# Designing a nanobody against a PaaX domain-containing protein

The target is a PaaX domain-containing protein from Natrialbaceae, and the sequence used here may be a single domain of it.

Target sequence: MPEQLPPEVLDEPPATRLVYLAITGEVHDQDSLVDATGLSKRRIRDVANDLVDKRLINTYRNPDDQRRRIYYDPSEYNLIKAQQEYMSQL

The binder is a nanobody of 118 residues, numbered sequentially along the chain and not by an antibody scheme.

Starting design: QVQLVETGGGLVQPGGSLKLSCAASGSLLIFSRIGWYRQAPGKQRELVATMRYNGRIESEDSVKGRFTISRDNAKNTVYLQMNSLKPEDTAVYYCNADLGVFIYIQYWGQGTQVTVSS

Predicted structure:
């Protein structure tokens, strides 16, 4: 955990800050965020959607499996796009 | 499919050095993690050193300071510089590339033998 919170989440609730920090430099789904934070799936969904709406994290949904939503730090964008292109060719 | 080919193994005296190469048939930029594992006879395959997409390196304690992982994305190649080699480093060294990120696909090379003996 970083010793100081980034300015963009200083005013956010504790759960929101926890999820944001867990995603920093990472790629997650709902289950791995449960493991990382101890929050319920419902709570993570609500918090992660709020963070996406604020453009603090990114998300995508596999077109062939709408149940799996991936959350990732914007710094991982190029990896995610490269993987999506590779998988589409399989 | 991505193919991985290791080269650079061989026989070396204790204290010597080797540089392993892992050439990938495609871009390394799709992998969340790529690097090296090894397996000695009668033992389980173990992590040696890996590099994540973001540059973070993970390595086994026994090789820290002696082995250095690096990559050349333009050549689609990952390297393992092995210095101060010891007999206990004797193993088959495997290149591994892991899509990760809840994509349970990874690729392995066929391995290259490293033997450290007097």
């Amino acid at each position: 955990m970083p010793e100081q919170l980034p300015p963009e989440v200083l005013d956010e609730p504790p759960a929101t800050r926890l999820v944001y920090l867990a995603i920093t430099g990472e790629v997650h789904d709902q289950d791995s965020l449960v493991d990382a934070t101890g929050l319920s799936k419902r709570r993570i969904r609500d918090v992660a959607n709020d963070l996406v709406d604020k453009r603090l994290i990114n998300t995508y949904r596999n077109p062939d499996d709408q149940r799996r939503r991936i959350y990732y730090d914007p710094s991982e964008y190029n990896l995610i796009k490269a993987q999506q292109e590779y998988m589409s060719q399989l | 499919q991505v193919q991985l080919v290791e080269t650079g193994g061989g026989l070396v005296q204790p204290g010597g050095s080797l540089k392993l190469s892992c050439a990938a048939s495609g871009s390394l930029l799709i992998f969340s993690r790529i690097g090296w594992y090894r397996q000695a006879p009668g033992k389980q395959r173990e992590l040696v050193a890996t590099m994540r997409y973001n540059g973070r390196i993970e390595s086994e304690d026994s090789v820290k300071g002696r082995f250095t992982i690096s990559r050349d994305n333009a050549k689609n190649t990952v390297y393992l510089q092995m210095n101060s080699l010891k007999p206990e480093d004797t193993a088959v060294y495997y290149c591994n590339a892991d899509l990760g990120v809840f994509i349970y696909i990874q690729y392995w090379g066929q391995g290259t033998q490293v033997t450290v003996s007097s």

The site centres on a target helix bearing L79, A82, Q83, Y86 and M87. Beside it lie a loop running from E26 to D29, a strand carrying I70, and the loop residue E76. The nanobody's CDR1 and CDR3 meet the helix, CDR3 also reaches the loop and strand, and CDR2 contacts E26, E76 and L79.

All structures here are computed, and each effect comes from a model's rating of the predicted interface, not from measurement. Every new design makes one replacement in the working design, the best so far, and is compared with it.

## The helix face around target Q83 and Y86

We begin in CDR3 with L99→D, and the predicted effect is strongly negative. The binder's leucine rests against target Y86 while its backbone hydrogen-bonds to target Q83. With aspartate, the model cannot place the nanobody reliably, so there are no new contacts to read. A likely cause is that a charged group, costly to strip of water, takes the place of a nonpolar surface suited to the tyrosine ring.

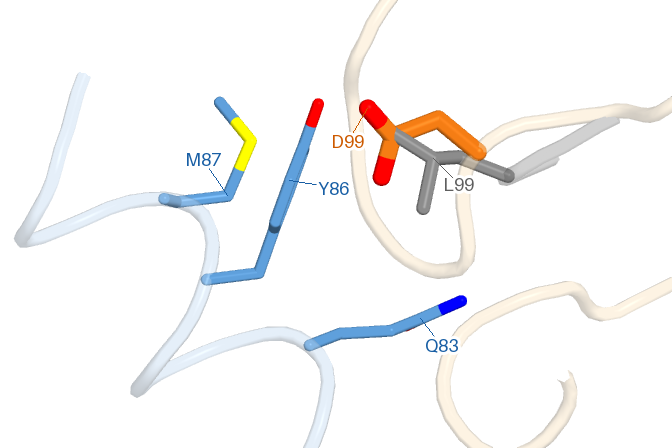
L99→D laid onto the earlier pose, with the old side chain in gray, the new one in orange, and target Q83, Y86 and M87 in blue. Dashes in these pictures mark polar contacts in a single prediction; a bond that most other predictions lack is treated as absent in the text.

L99→Y, at the same position, gives a large predicted loss. An aromatic ring might seem a good partner for target Y86, yet the binding mode again becomes uncertain. Tyrosine is longer and more rigid than leucine, which suggests that shape matters here as well as nonpolar character.

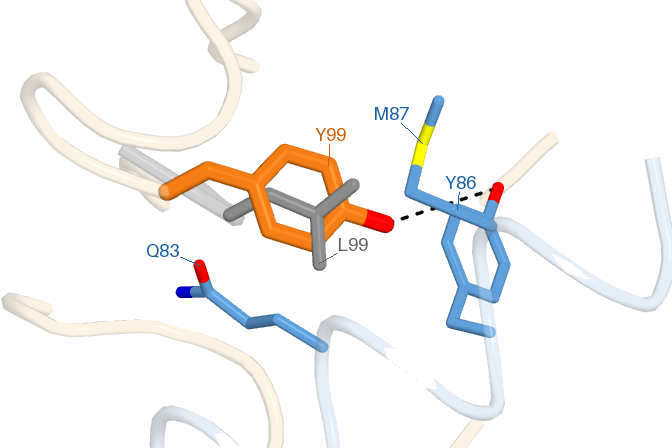
L99→Y beside target Q83, Y86 and M87.

With Y107→R, further along CDR3, the modelled interaction gets much weaker. The original tyrosine hydrogen-bonds to target Y86. Arginine can also donate hydrogen bonds, but this design yields no dependable complex. Its flexible, charged chain is probably a poor substitute for a ring.

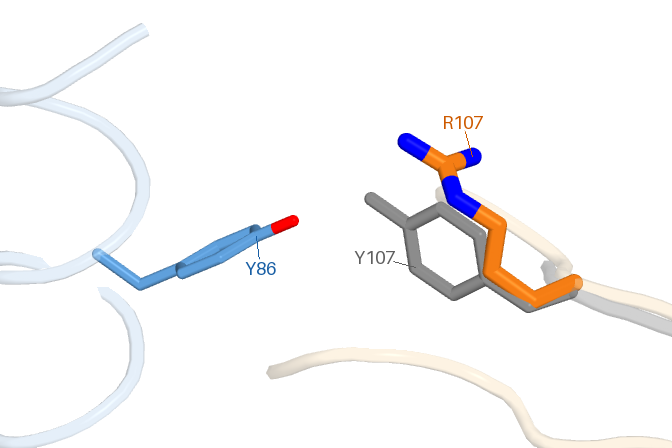
Y107→R next to target Y86, overlaid on the earlier pose.

In CDR1, the design carrying S32→D is predicted to bind far more weakly. The binder's serine only grazes target L79 and Q83, and the variant has no well-defined placement. Such light contact explains little, though there may be no room for a larger, charged group so near the helix.

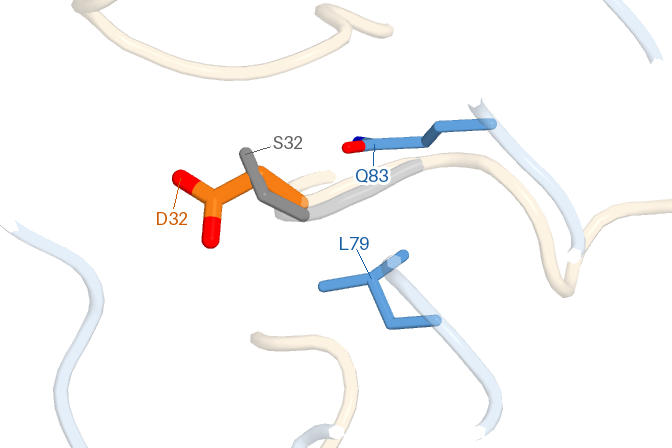
The binder's S32→D on the earlier pose, with target L79 and Q83.

Y107→W leaves predicted affinity about the same. The hydrogen bond to target Y86 gives way to packing between the tryptophan and that same residue. Read alongside the arginine result, this suggests that an aromatic side chain matters more than the particular hydrogen bond. The working design is still the starting sequence.

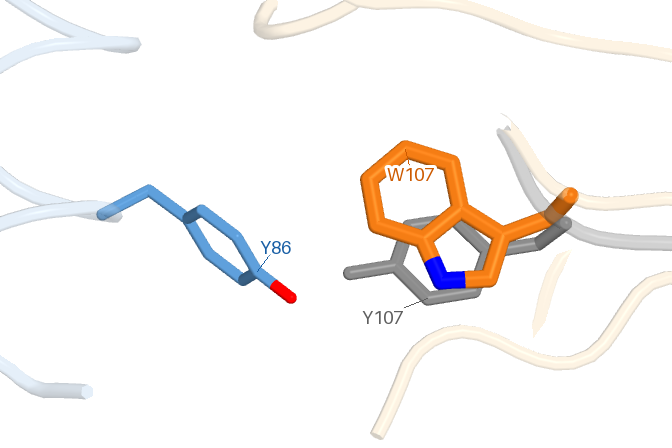
Y107→W alongside target Y86.

## CDR3 between the target's loop and strands

F102→S brings a large predicted gain. The phenylalanine lies against target H28, D29 and I70. Serine gives up that packing and instead hydrogen-bonds to target Y60 and Q83, while its backbone bonds to target R68.

Other binder residues respond too. V101 gains packing against target H28 and a backbone hydrogen bond to target R68, and N54 in CDR2 gains a hydrogen bond to the backbone of target G25. A reasonable inference is that the bulky ring holds CDR3 away from polar partners that a small side chain lets it reach. A residue that makes contacts can still be a poor fit for its position. This becomes the working design, and S102 is carried forward.

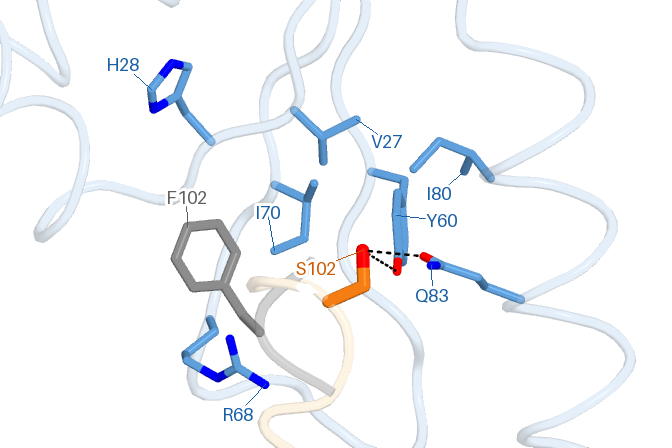
F102→S among target V27, H28, Y60, R68, I70, I80 and Q83.

## CDR1 near target L79

For F31→W, predicted affinity is much lower. The binder's phenylalanine only brushes target L79, yet with tryptophan the model finds no convincing arrangement of the two proteins. The interface contacts do not account for this. F31 may help shape CDR1 in a way that a larger ring cannot.

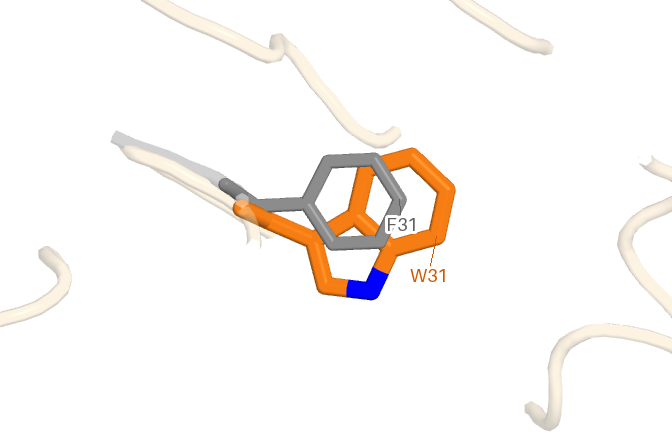
F31→W set on the earlier pose, with no target residue near enough to draw.

## CDR2 and target E26

The CDR2 replacement R56→Y has a positive predicted effect. In the working design, the arginine forms a salt bridge with target E26. Tyrosine loses that bridge and makes only glancing contact with target M1. Elsewhere, however, the binder's R33 gains a salt bridge to E26, and its Y104 gains packing against target D29.

The benefit therefore seems indirect. The binder's R52 already pairs with E26 in the starting design, and removing a nearby arginine may ease the crowding of positive charge and let R33 engage. The working design now carries both S102 and Y56.

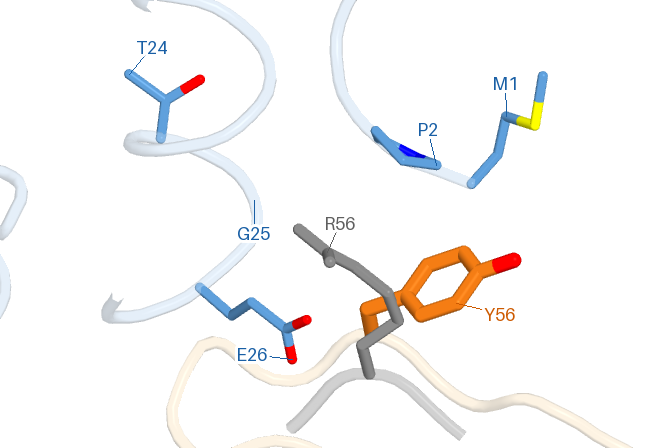
R56→Y near target M1, P2, T24, G25 and E26.

## The three CDRs along the target helix

L99→T makes the modelled interaction much weaker. In this working design, the leucine sits against both target Q83 and Y86 and keeps its backbone bond to Q83. The threonine variant cannot be positioned with confidence. Threonine is shorter, more polar and branched close to the backbone. Together with aspartate and tyrosine, it points to a need for a nonpolar side chain of about leucine's size and shape.

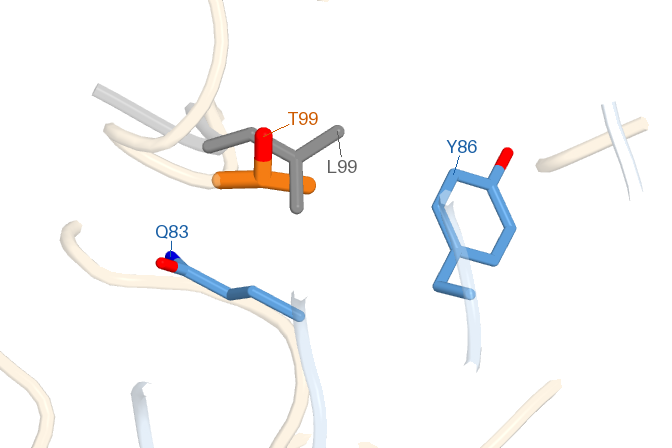
L99→T superimposed on the earlier pose, with target Q83 and Y86.

A large predicted loss follows F31→H. The phenylalanine now lightly touches target L79 and Q83, and with histidine the docking is unresolved. Histidine keeps a flat ring but is smaller and more polar, so aromatic character alone appears insufficient.

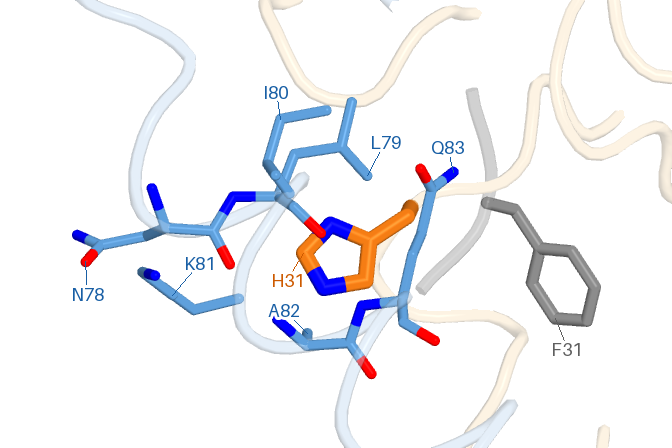
F31→H on the earlier pose, beside the target stretch from N78 to Q83.

With Y53→L in CDR2, the nanobody is predicted to bind much more weakly. Tyrosine lies across target E76 and L79, whereas leucine reaches only L79. The binder also loses the salt bridge from R33 to target E26 and the packing of V101 against target D29. Because these losses extend to the other CDRs, the broad ring probably helps set the angle of the whole nanobody.

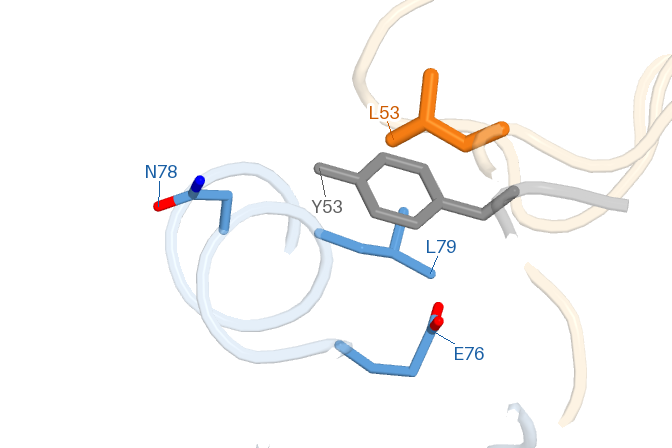
Y53→L with target E76, N78 and L79.

The predicted effect of F31→S is strongly negative. In place of the ring's faint contacts with target L79 and Q83, there is no trustworthy interface to inspect. If the ring supports CDR1 from within, a small polar serine would leave that space unfilled.

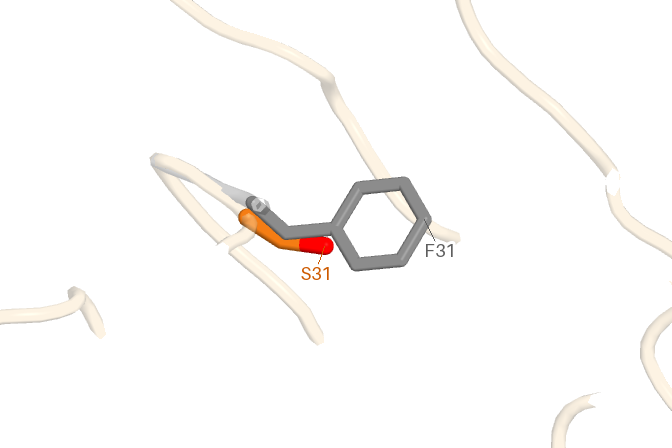
F31→S overlaid on the earlier pose, where no target residue is close enough to appear.

Next door, I30→D sharply lowers predicted affinity. The binder's isoleucine nestles against target A82 and Y86, and its backbone hydrogen-bonds to target Q83. With aspartate, the model settles on no clear binding mode. A methyl group and an aromatic ring offer little to compensate a buried negative charge, which plausibly explains the loss.

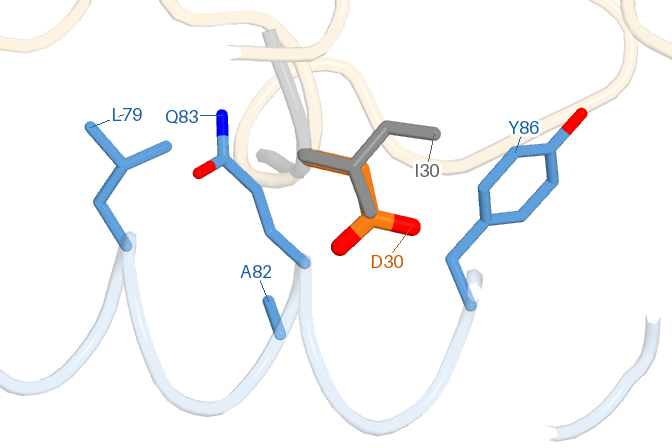
I30→D placed on the earlier pose, with target L79, A82, Q83 and Y86.

## CDR3 beside target D29 and R68

Y104→F gives a predicted loss. The tyrosine hydrogen-bonds to target D29 and rests against both D29 and R68. Phenylalanine stays against R68 but loses its contacts with D29. Since the two side chains differ only by a hydroxyl group, this comparison is unusually clean: the hydroxyl appears to tie the ring to the aspartate.

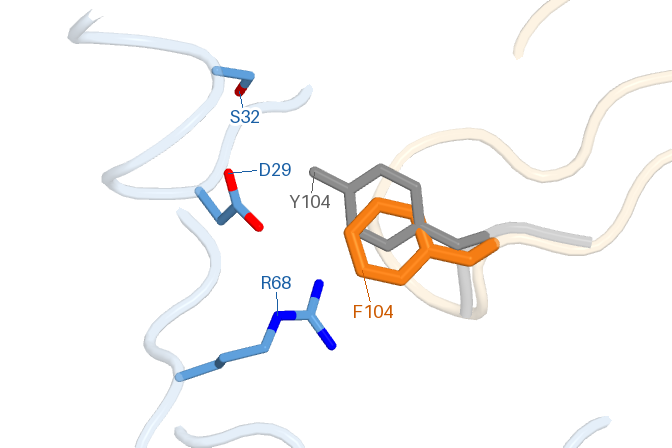
Y104→F with target D29, S32 and R68.

## CDR1 and CDR2 from the helix to target G25

Under I30→K, the modelled interaction gets far weaker. Isoleucine's packing against target A82 and Y86 and its backbone bond to Q83 give way to an uncertain placement. Both charges have now fared badly at this position, so the likely problem is putting any charge on this nonpolar patch.

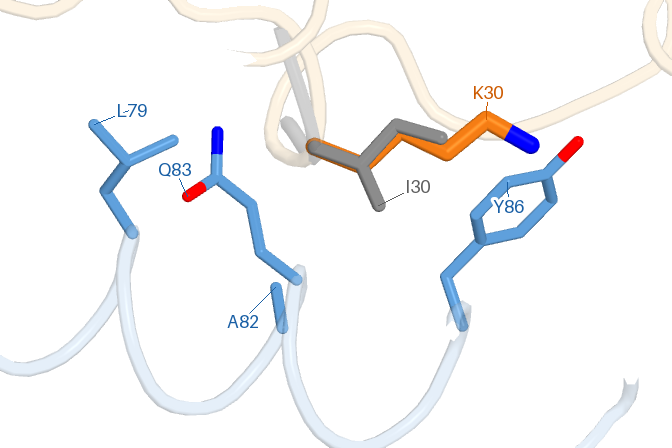
I30→K on the earlier pose, near target L79, A82, Q83 and Y86.

For N54→R, predicted affinity is lower. The binder's asparagine hydrogen-bonds to the backbone of target G25. The longer arginine goes elsewhere, hydrogen-bonding to target S75 and lying against S75 and E76. These new contacts apparently do not repay the loss of a short link to the target backbone, perhaps because a flexible side chain costs more to hold still.

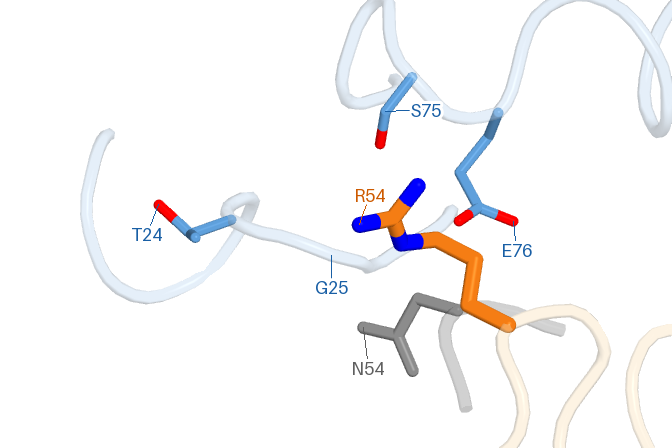
N54→R among target T24, G25, S75 and E76.

The design with F31→L is predicted to bind much more weakly. Leucine preserves the nonpolar character of the ring that skims target L79 and Q83, but the model again cannot locate the nanobody with any certainty. Tryptophan, histidine, serine and leucine all give large predicted losses, which the sparse contacts do not explain. One reading that fits them all is that CDR1 needs phenylalanine's particular shape to present its neighbours I30 and S32 to the helix.

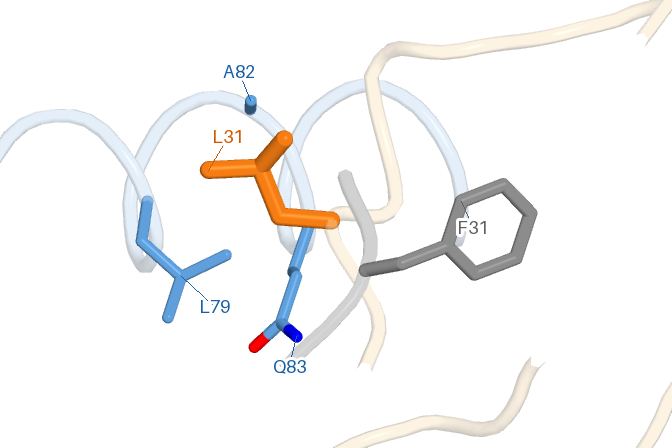
F31→L laid over the earlier pose, with target L79, A82 and Q83.

## The whole interface

The best design overall combines F102→S and R56→Y. It is predicted to bind far more tightly than the starting nanobody, and its interface is modelled with confidence.

Final design: QVQLVETGGGLVQPGGSLKLSCAASGSLLIFSRIGWYRQAPGKQRELVATMRYNGYIESEDSVKGRFTISRDNAKNTVYLQMNSLKPEDTAVYYCNADLGVSIYIQYWGQGTQVTVSS

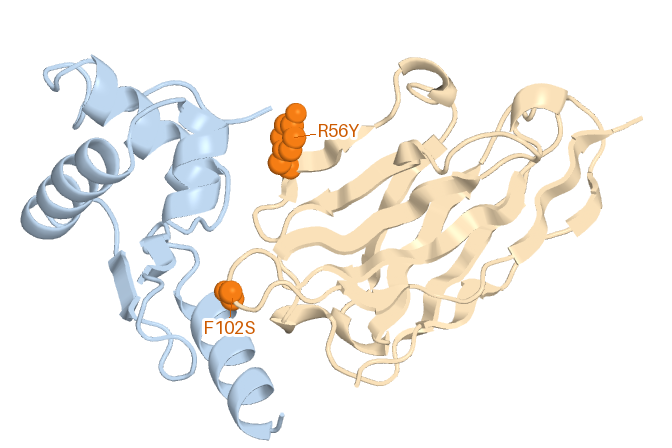
The final complex, with the target in pale blue, the binder in pale orange, and the side chains that differ from the start as orange spheres.

Along the target helix, the predictions favor nonpolar side chains of the appropriate shape. The binder's I30 and L99 lie against target Y86 and bond to Q83 through their backbones. Position 107 accepts tyrosine or tryptophan, and Y53 spans target E76 and L79. Binder V2 against target Y86 and I103 against M87 complete this face, though neither is tested.

Around the target's loops, the predictions favor well-placed polar groups. A small serine at binder position 102 bonds to target Q83 and, in the final model, to N62 and R68 through its backbone. The hydroxyl of Y104 reaches target D29, N54 reaches the backbone of target G25, and R33 and R52 pair with target E26. Tyrosine is preferred to another arginine at binder position 56.

The predictions argue against the charges tried at binder positions 30, 32, 99 and 107, against phenylalanine at 102, and against trading Y53 for leucine or N54 for arginine. They also favor leaving L99 and F31 as they are, even though F31 scarcely meets the target.